The target is a DUF6166 domain-containing protein from Alphaproteobacteria.

Target sequence: MKNYRGDRTIDGVAVTVDGAPLPERTDLLEISRDGFEWSYEGHAPAQLAFAMLVDHFGNPTLAKSHYERFMRDVVANFGNEWEYTSADIDAALGAVAA

Starting nanobody, numbered sequentially along the chain: QVQLQESGGGLVQAGGSLRLSCAASGHTIINATIGWFRQAPGKEREFVGAIRVISGSTSYADSVKDRFTISRDNAKNTVYLEMNNLKPEDTAVYYCAADIGLTRPYYDEKYYDYWGQGTQVTVSS

A model of the two together, with the target as the first chain:
């Protein structure tokens, strides 16, 4: 089970997966050139949603199918310093699909 | 805007059990952390336990671990605190609270945006 975390620091935002930096994966789909953001709907939060789902699924096609809804339902509601797990992602996507 | 309503408090003898309910209205709590806190007279409010509603993952303060269980019923938009082997030290007003932002740390009350009114639990010796 993976643990995703986001922090706002003096030097900008930091997003990790199990303590290591989460890649933005603009190589697979460039949604934003401005890195990750959260707590609102937009391109940077959508990039975060996509990156989280790519890492979670290991399948870019699945991530592309789900990231917009995941952004709206989850990433847009994150507080300044948040935590989300791979079990949370599975449950959230299952709830949405149902 | 979510409203939280605790219920199920009362008087119970030491060693007994109670189940508290935290019913949410106005908004679903599926994407929230729900925390339980308690405050005895003259003391600071303290963390009891929390549940990540979407996954059902739970955490507990050491003082209640193995005696208290948090669960949820997503269809009823409700979280429960099942308290077993109650001790006089558990006497307090119990509050449920919601953190929509999924903020760390989950045990810090300042990150919870919405609070219920509290329900009194009294454990007699």
């Amino acid at each position: 089970m993976k643990n995703y975390r986001g922090d706002r620091t003096i030097d900008g935002v930091a997003v990790t997966v199990d303590g290591a930096p989460l890649p933005e994966r603009t190589d697979l789909l460039e949604i934003s050139r401005d890195g990750f953001e959260w707590s609102y709907e937009g391109h940077a939060p959508a990039q975060l949603a996509f990156a989280m789902l790519v890492d979670h699924f290991g399948n870019p096609t699945l991530a592309k199918s789900h990231y917009e809804r995941f952004m709206r339902d989850v990433v847009a509601n994150f507080g300044n310093e948040w935590e989300y797990t791979s079990a949370d992602i599975d449950a959230a996507l299952g709830a949405v699909a149902a | 805007q979510v409203q939280l309503q605790e219920s199920g408090g009362g008087l119970v003898q030491a060693g007994g059990s109670l189940r508290l309910s935290c019913a949410a209205s106005g908004h679903t709590i599926i994407n929230a952390t729900i925390g339980w806190f308690r405050q005895a007279p003259g003391k600071e409010r303290e963390f009891v336990g929390a549940i990540r509603v979407i996954s059902g993952s739970t955490s507990y303060a050491d003082s209640v671990k193995d005696r208290f269980t948090i669960s949820r019923d997503n269809a009823k938009n409700t979280v429960y605190l099942e308290m077993n082997n109650l001790k006089p030290e558990d006497t307090a007003v119990y509050y449920c609270a919601a953190d929509i932002g999924l903020t760390r740390p989950y045990y810090d009350e300042k990150y919870y945006d919405y609070w219920g009114q509290g329900t009194q639990v009294t454990v007699s010796s």

Every structure and every effect on binding described here comes from computation, not experiment.

Let's begin with R104S. In the binder's CDR3, Arg104 forms a salt bridge with target Asp7, shares a backbone hydrogen bond with Glu81, and lies against Trp82, Glu83 and the like-charged Arg5. The substitution is predicted to hurt binding. The variant cannot be placed reliably, perhaps because serine is too short to span that surface. The starting nanobody remains the working design.

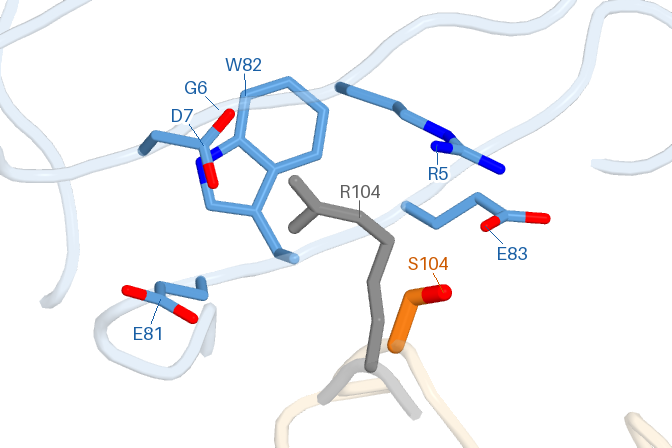
R104S overlaid on the earlier pose near target Arg5, Asp7 and Trp82, with the old side chain gray, the new one orange and target residues blue. Throughout, dashed lines are the polar contacts of just the one model drawn; a bond that most other predictions lack is treated as absent in the text.

Next, L102Y changes a CDR3 leucine that rests against target Phe78 and Tyr84 and hydrogen-bonds to Glu83, backbone to backbone. Per the model, it probably leaves recognition intact. Tyrosine keeps these contacts, suggesting room for a ring, though binder Arg52 stops leaning on target Asp88. With no gain, leucine stays.

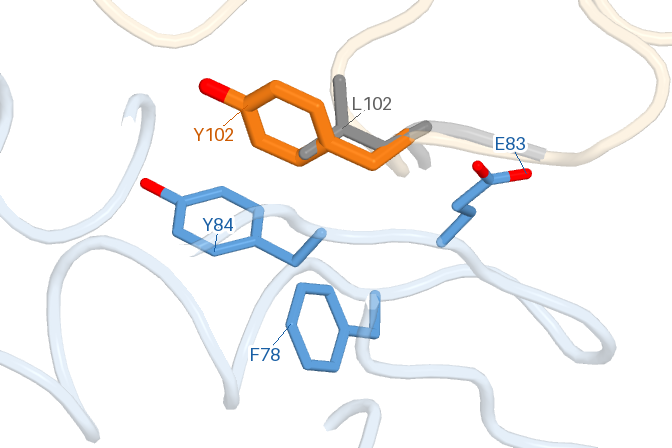
L102Y beside target Phe78, Glu83 and Tyr84.

R52F/S55N alters CDR2. Arg52 forms a salt bridge with target Asp88 and a hydrogen bond to the Glu83 backbone, while Ser55 touches Ala87 and hydrogen-bonds to Asp88. The variant is predicted to bind less tightly than the working design. Its placement is uncertain. Phenylalanine cannot reproduce arginine's polar bonds, but asparagine may share the blame.

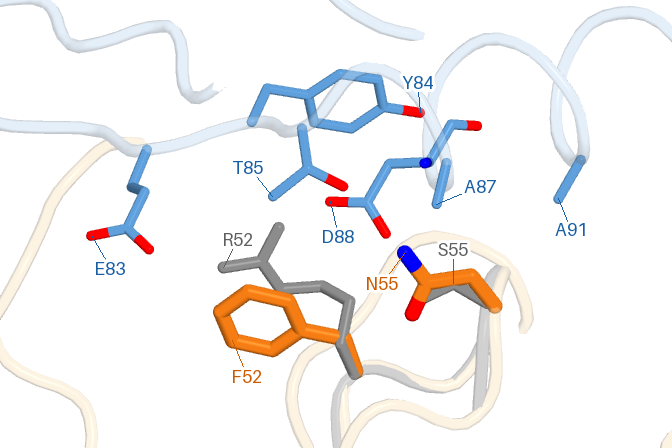
R52F/S55N overlaid on the earlier pose near target Glu83, Ala87 and Asp88.

G101A/L102S replaces the CDR3 glycine whose backbone bonds to target Gly79, along with the leucine against Phe78 and Tyr84. Modeling suggests that the binder loses affinity. No dependable pose emerges. Alanine might crowd the backbone pairing, or serine might leave the aromatic patch uncovered.

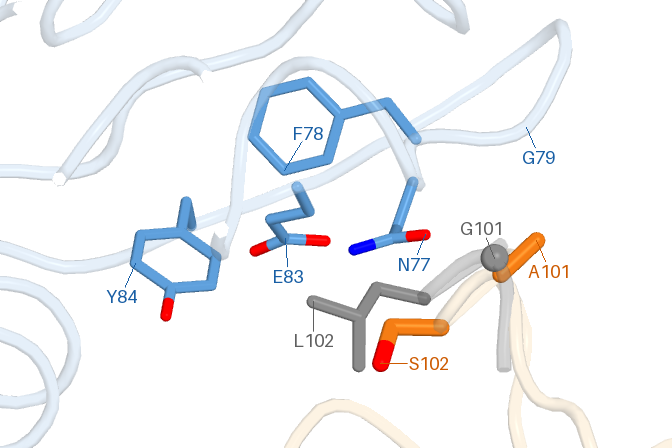
G101A/L102S near target Phe78, Gly79 and Tyr84.

L102M/R104Y changes both the leucine on that aromatic patch and the arginine paired with target Asp7. Against the target, this variant is predicted to perform better, and it becomes the working design. Met102 keeps target Tyr84 and the Glu83 backbone bond but leaves Phe78. Tyr104 hydrogen-bonds to Asp7 and lies against Arg5, Glu81, Trp82 and Glu83. Removing a positive charge beside Arg5 may help, although neither substitution is tested alone.

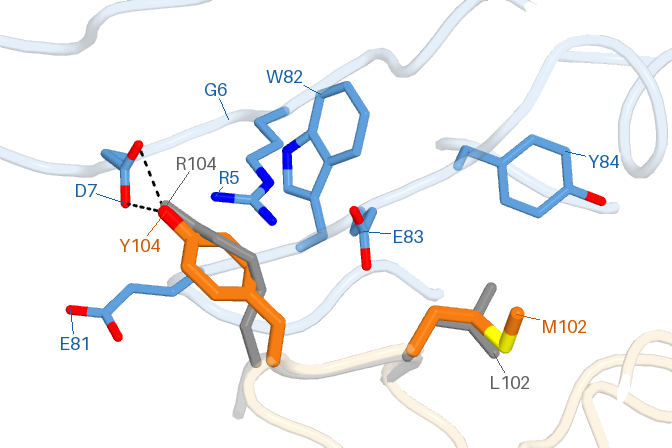
L102M/R104Y among target Arg5, Asp7, Trp82 and Tyr84.

Now consider N31I/G101A/Y104P. Asn31 in CDR1 grazes target Asp73, Val74 and Tyr84, Gly101 bonds to Gly79, and Tyr104 reaches Asp7. The combination is predicted to hurt binding badly, and the model finds no settled arrangement. Proline lacks tyrosine's reach and a backbone NH, which offers one possible cause among the three changes.

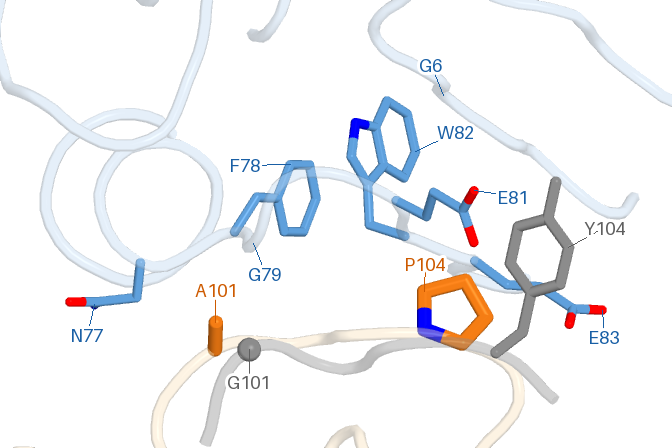
The G101A and Y104P substitutions near target Gly79, Glu81 and Trp82.

M102G/Y104R removes the side chain against target Tyr84 and restores arginine in place of the tyrosine bonded to Asp7. Per the model, it probably impairs recognition severely. The binder's position is unresolved. Since the starting design accommodates Arg104, the missing hydrophobic side chain at 102 is the stronger suspect.

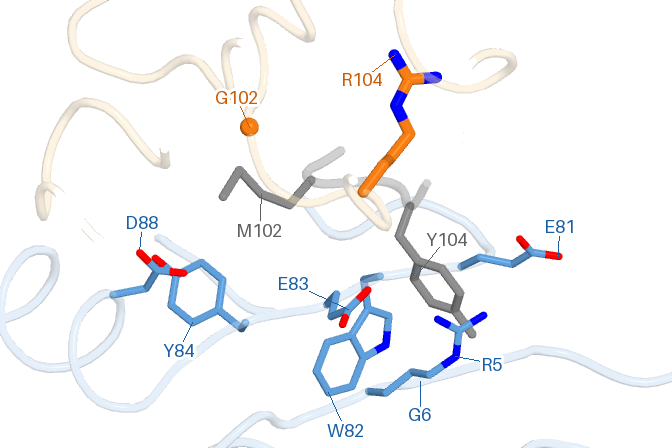
M102G/Y104R near target Arg5, Trp82 and Tyr84.

G101R/Y104R puts arginines at the binder's contacts with target Gly79 and Asp7. The modeled complex is less tight than that of the working design, and its geometry is unreliable. A long side chain may not fit where glycine brings the two backbones together, though losing Tyr104 could also contribute.

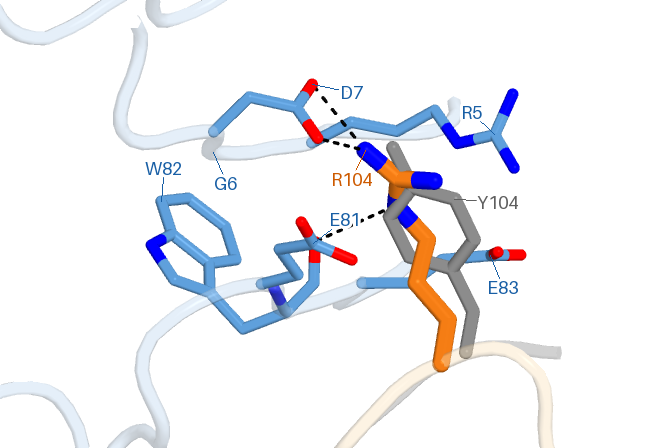
The Y104R substitution near target Arg5, Asp7 and Trp82.

R52E/G101E/Y104G changes the binder's partners for target Asp88, Gly79 and Asp7 at once. Modeling suggests a large loss of affinity, with no trustworthy pose. Two new negative charges likely suit this acidic surface poorly, and glycine at 104 gives up all of the ring's contacts.

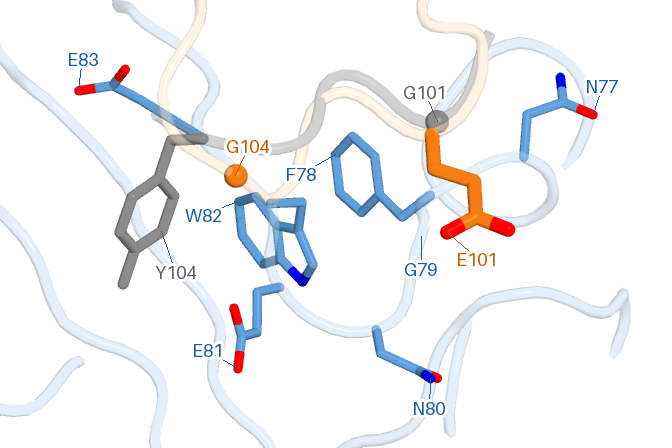
The G101E and Y104G substitutions overlaid on the earlier pose near target Gly79, Glu81 and Glu83.

R52K swaps one positive residue for another where the binder holds target Asp88 and the Glu83 backbone. The variant is predicted to perform far worse than the working design, and it cannot be positioned with confidence. Charge alone seems insufficient: arginine's broad guanidinium group can probably engage both partners in a way that lysine's single amine cannot.

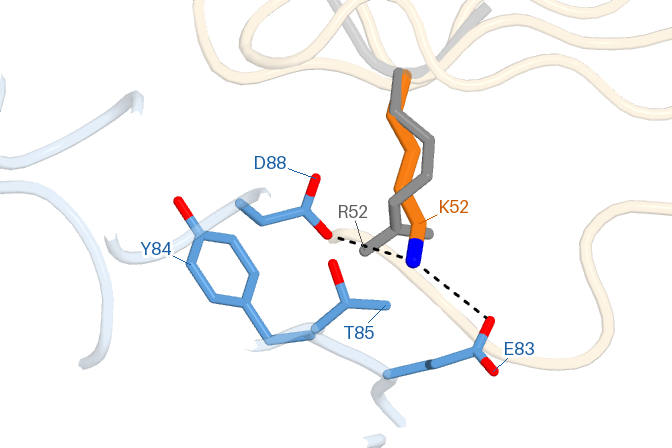
R52K near target Glu83 and Asp88.

Let's turn to R52Y/G101P/T103N. Besides the binder's links to target Asp88 and Gly79, it changes CDR3's Thr103, which brushes Gly79, Glu81 and Trp82. It is expected to hurt binding greatly, and no convincing complex results. Tyrosine cannot form the salt bridge and proline constrains the backbone, so little can be concluded about asparagine.

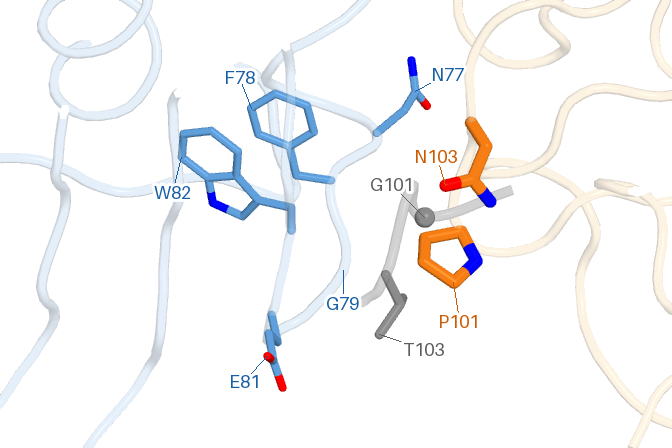
The G101P and T103N substitutions near target Gly79, Glu81 and Trp82.

N31L/Y104M/Y111K replaces Asn31, lightly touching target Asp73, Val74 and Tyr84; Tyr104, bonded to Asp7; and CDR3's Tyr111, just reaching Glu81. Per the model, recognition probably suffers heavily. The pose is undetermined. Methionine lacks tyrosine's ring and hydroxyl, but the three effects cannot be separated.

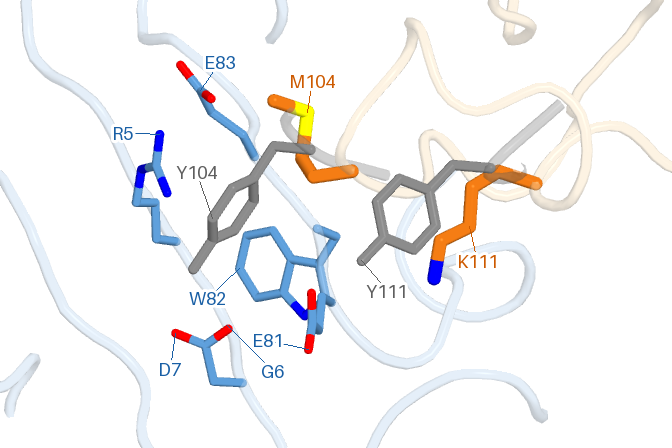
The Y104M and Y111K substitutions near target Asp7, Glu81 and Trp82.

R52Y/I54R/G101S changes the arginine paired with target Asp88, the glycine bonded to Gly79, and CDR2's Ile54, which nestles against Asp88, Ala91 and Ala92. The variant is predicted to bind far less tightly, without a clear orientation. The salt bridge from position 52 is again impossible, and a charged side chain may sit poorly on the helix's alanines.

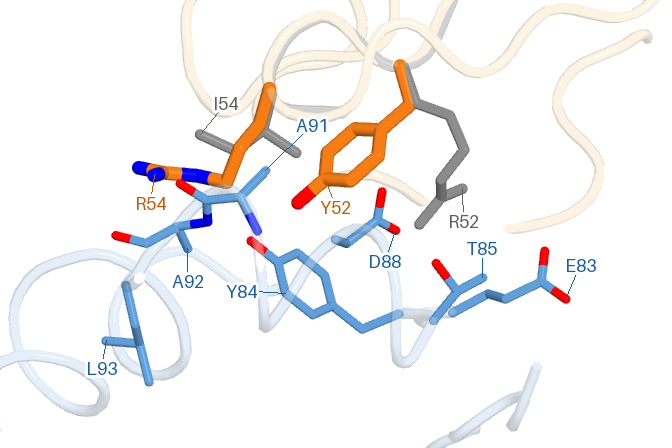
The R52Y and I54R substitutions overlaid on the earlier pose near target Asp88, Ala91 and Ala92.

T103S removes a methyl group from the threonine that skims target Gly79, Glu81 and Trp82. Modeling suggests a large gain in affinity, and this variant becomes the working design. Ser103 only grazes Glu81 and Trp82, so its contacts do not explain the gain. An unbranched side chain may let the loop settle more comfortably.

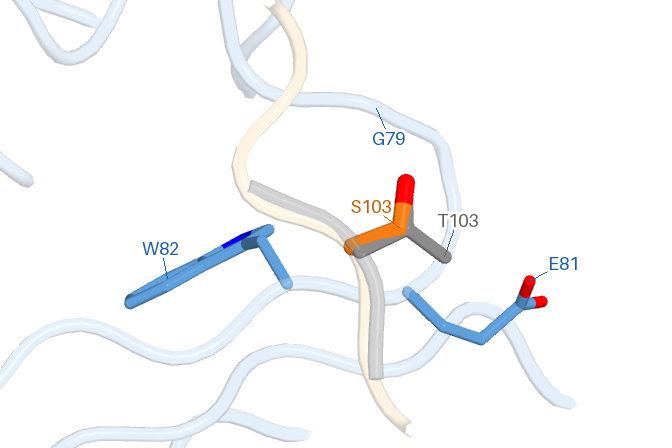
T103S near target Gly79, Glu81 and Trp82.

M102L/Y104R restores two starting residues. At this point Met102 touches target Tyr84, while Tyr104 hydrogen-bonds to Arg5 and the Glu81 backbone and touches Glu83. The variant is predicted to perform worse than the working design. Leu102 regains target Phe78 and Arg104 regains the Asp7 salt bridge, but that arginine again sits near Arg5. Binder Arg52 also loses a salt bridge that it makes to Glu83 in the working design. These costs may outweigh the recovered contacts.

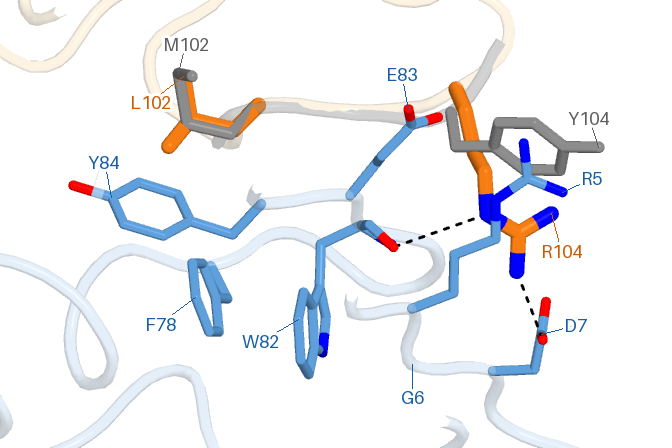
M102L/Y104R near target Arg5, Asp7, Phe78 and Tyr84.

Let's look at I100M/P105L/Y111K, all in CDR3. Ile100 just reaches target Asn77, Pro105 has no steady contact, and Tyr111 brushes Glu81. The combination is predicted to help binding greatly and is carried forward as the working design.

Met100 remains peripheral, but Leu105 and Lys111 both settle against target Glu81, the lysine forming a salt bridge. Binder Ser103 now hydrogen-bonds to Glu81 too, and Met102 reaches Phe78. Tyr104 trades its hydrogen bonds with Arg5 and the Glu81 backbone for one with Asp7, while Arg52 loses its Glu83 salt bridge. Surrounding Glu81 plausibly drives the gain, though no single substitution can be credited. Y111K also appeared in N31L/Y104M/Y111K, a reminder that a poor combination can contain a usable part.

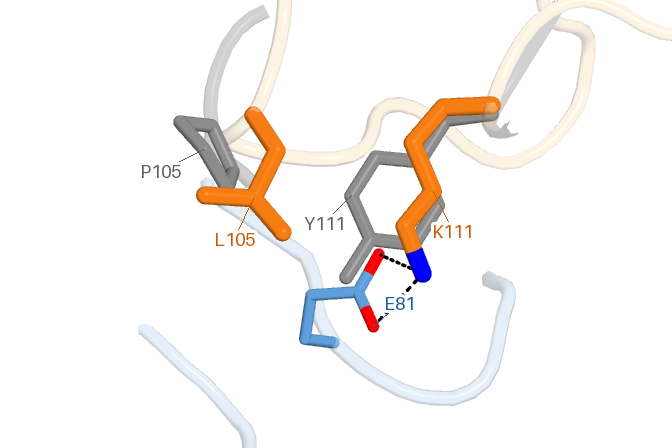
The P105L and Y111K substitutions beside target Glu81.

Y104N shortens the residue that hydrogen-bonds to target Asp7 and also covers Arg5, Glu81, Trp82 and Glu83. Per the model, it probably impairs recognition severely. Asn104 contacts only Glu83. Binder Gly101 switches its backbone bond from Gly79 to Glu83, Met102 leaves Phe78, and Ser55 no longer rests against Asp88. The large ring seems to help hold the whole interface in register.

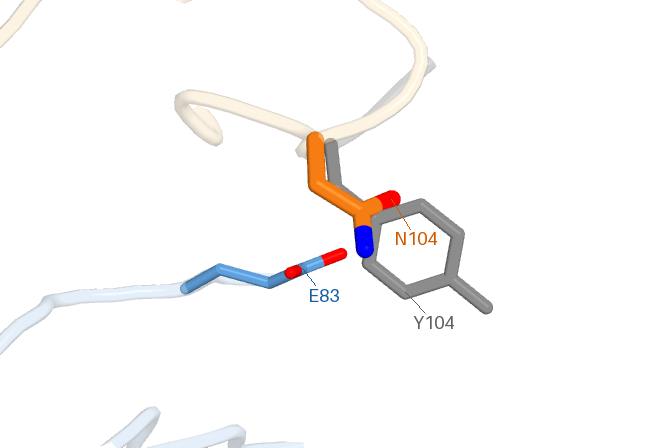
Y104N beside target Glu83, with the old binder overlaid on the new pose.

M102G/Y104R/L105Y replaces the methionine on target Phe78 and Tyr84, the tyrosine bonded to Asp7 and the leucine against Glu81. The modeled complex is far less tight than that of the working design. Arg104 bridges to target Asp7 and adds backbone bonds, and Tyr105 still touches Glu81, but Gly102 keeps only its Glu83 backbone bond. Binder Ser103 and Lys111 loosen their hold on Glu81, and Ser55 leaves Ala87. The added polar bonds apparently cannot offset the lost packing and the like charge near Arg5.

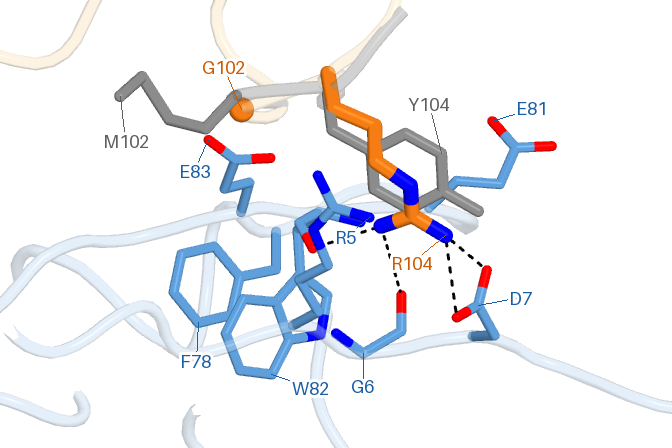
The M102G and Y104R substitutions near target Arg5, Asp7, Phe78 and Glu83.

The best design overall carries I100M/L102M/T103S/R104Y/P105L/Y111K. It has a confidently modeled interface and is predicted to bind far better than the start.

Final sequence: QVQLQESGGGLVQAGGSLRLSCAASGHTIINATIGWFRQAPGKEREFVGAIRVISGSTSYADSVKDRFTISRDNAKNTVYLEMNNLKPEDTAVYYCAADMGMSYLYYDEKKYDYWGQGTQVTVSS

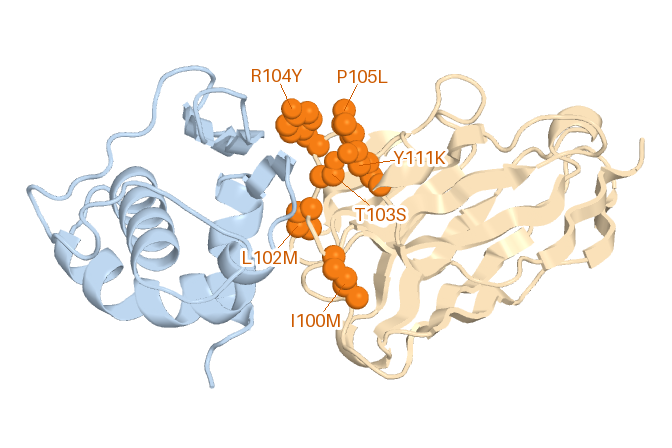
The final complex, with the target pale blue, the binder pale orange and side chains that differ from the start as orange spheres.

The predictions favor a CDR3 that pairs with the target's backbone at Gly79 and Glu83 and supplies substantial side chains alongside. Binder position 102 suits a sizable hydrophobic residue against Phe78 and Tyr84, with leucine, tyrosine and methionine all accommodated. Position 104 does best with tyrosine, which spans Arg5 and Trp82 and reaches Asp7 without adding charge. Serine is preferred to threonine at 103, and it joins Leu105 and the positive Lys111 around target Glu81.

In CDR2, the predictions favor arginine at 52 for target Asp88 and the Glu83 backbone, with Ile54 and Ser55 retained against the helix. They disfavor replacing Arg52, even with lysine, and shortening position 104. Shrinking 102 or replacing Gly101 also looks risky, although those changes were only tested in combinations.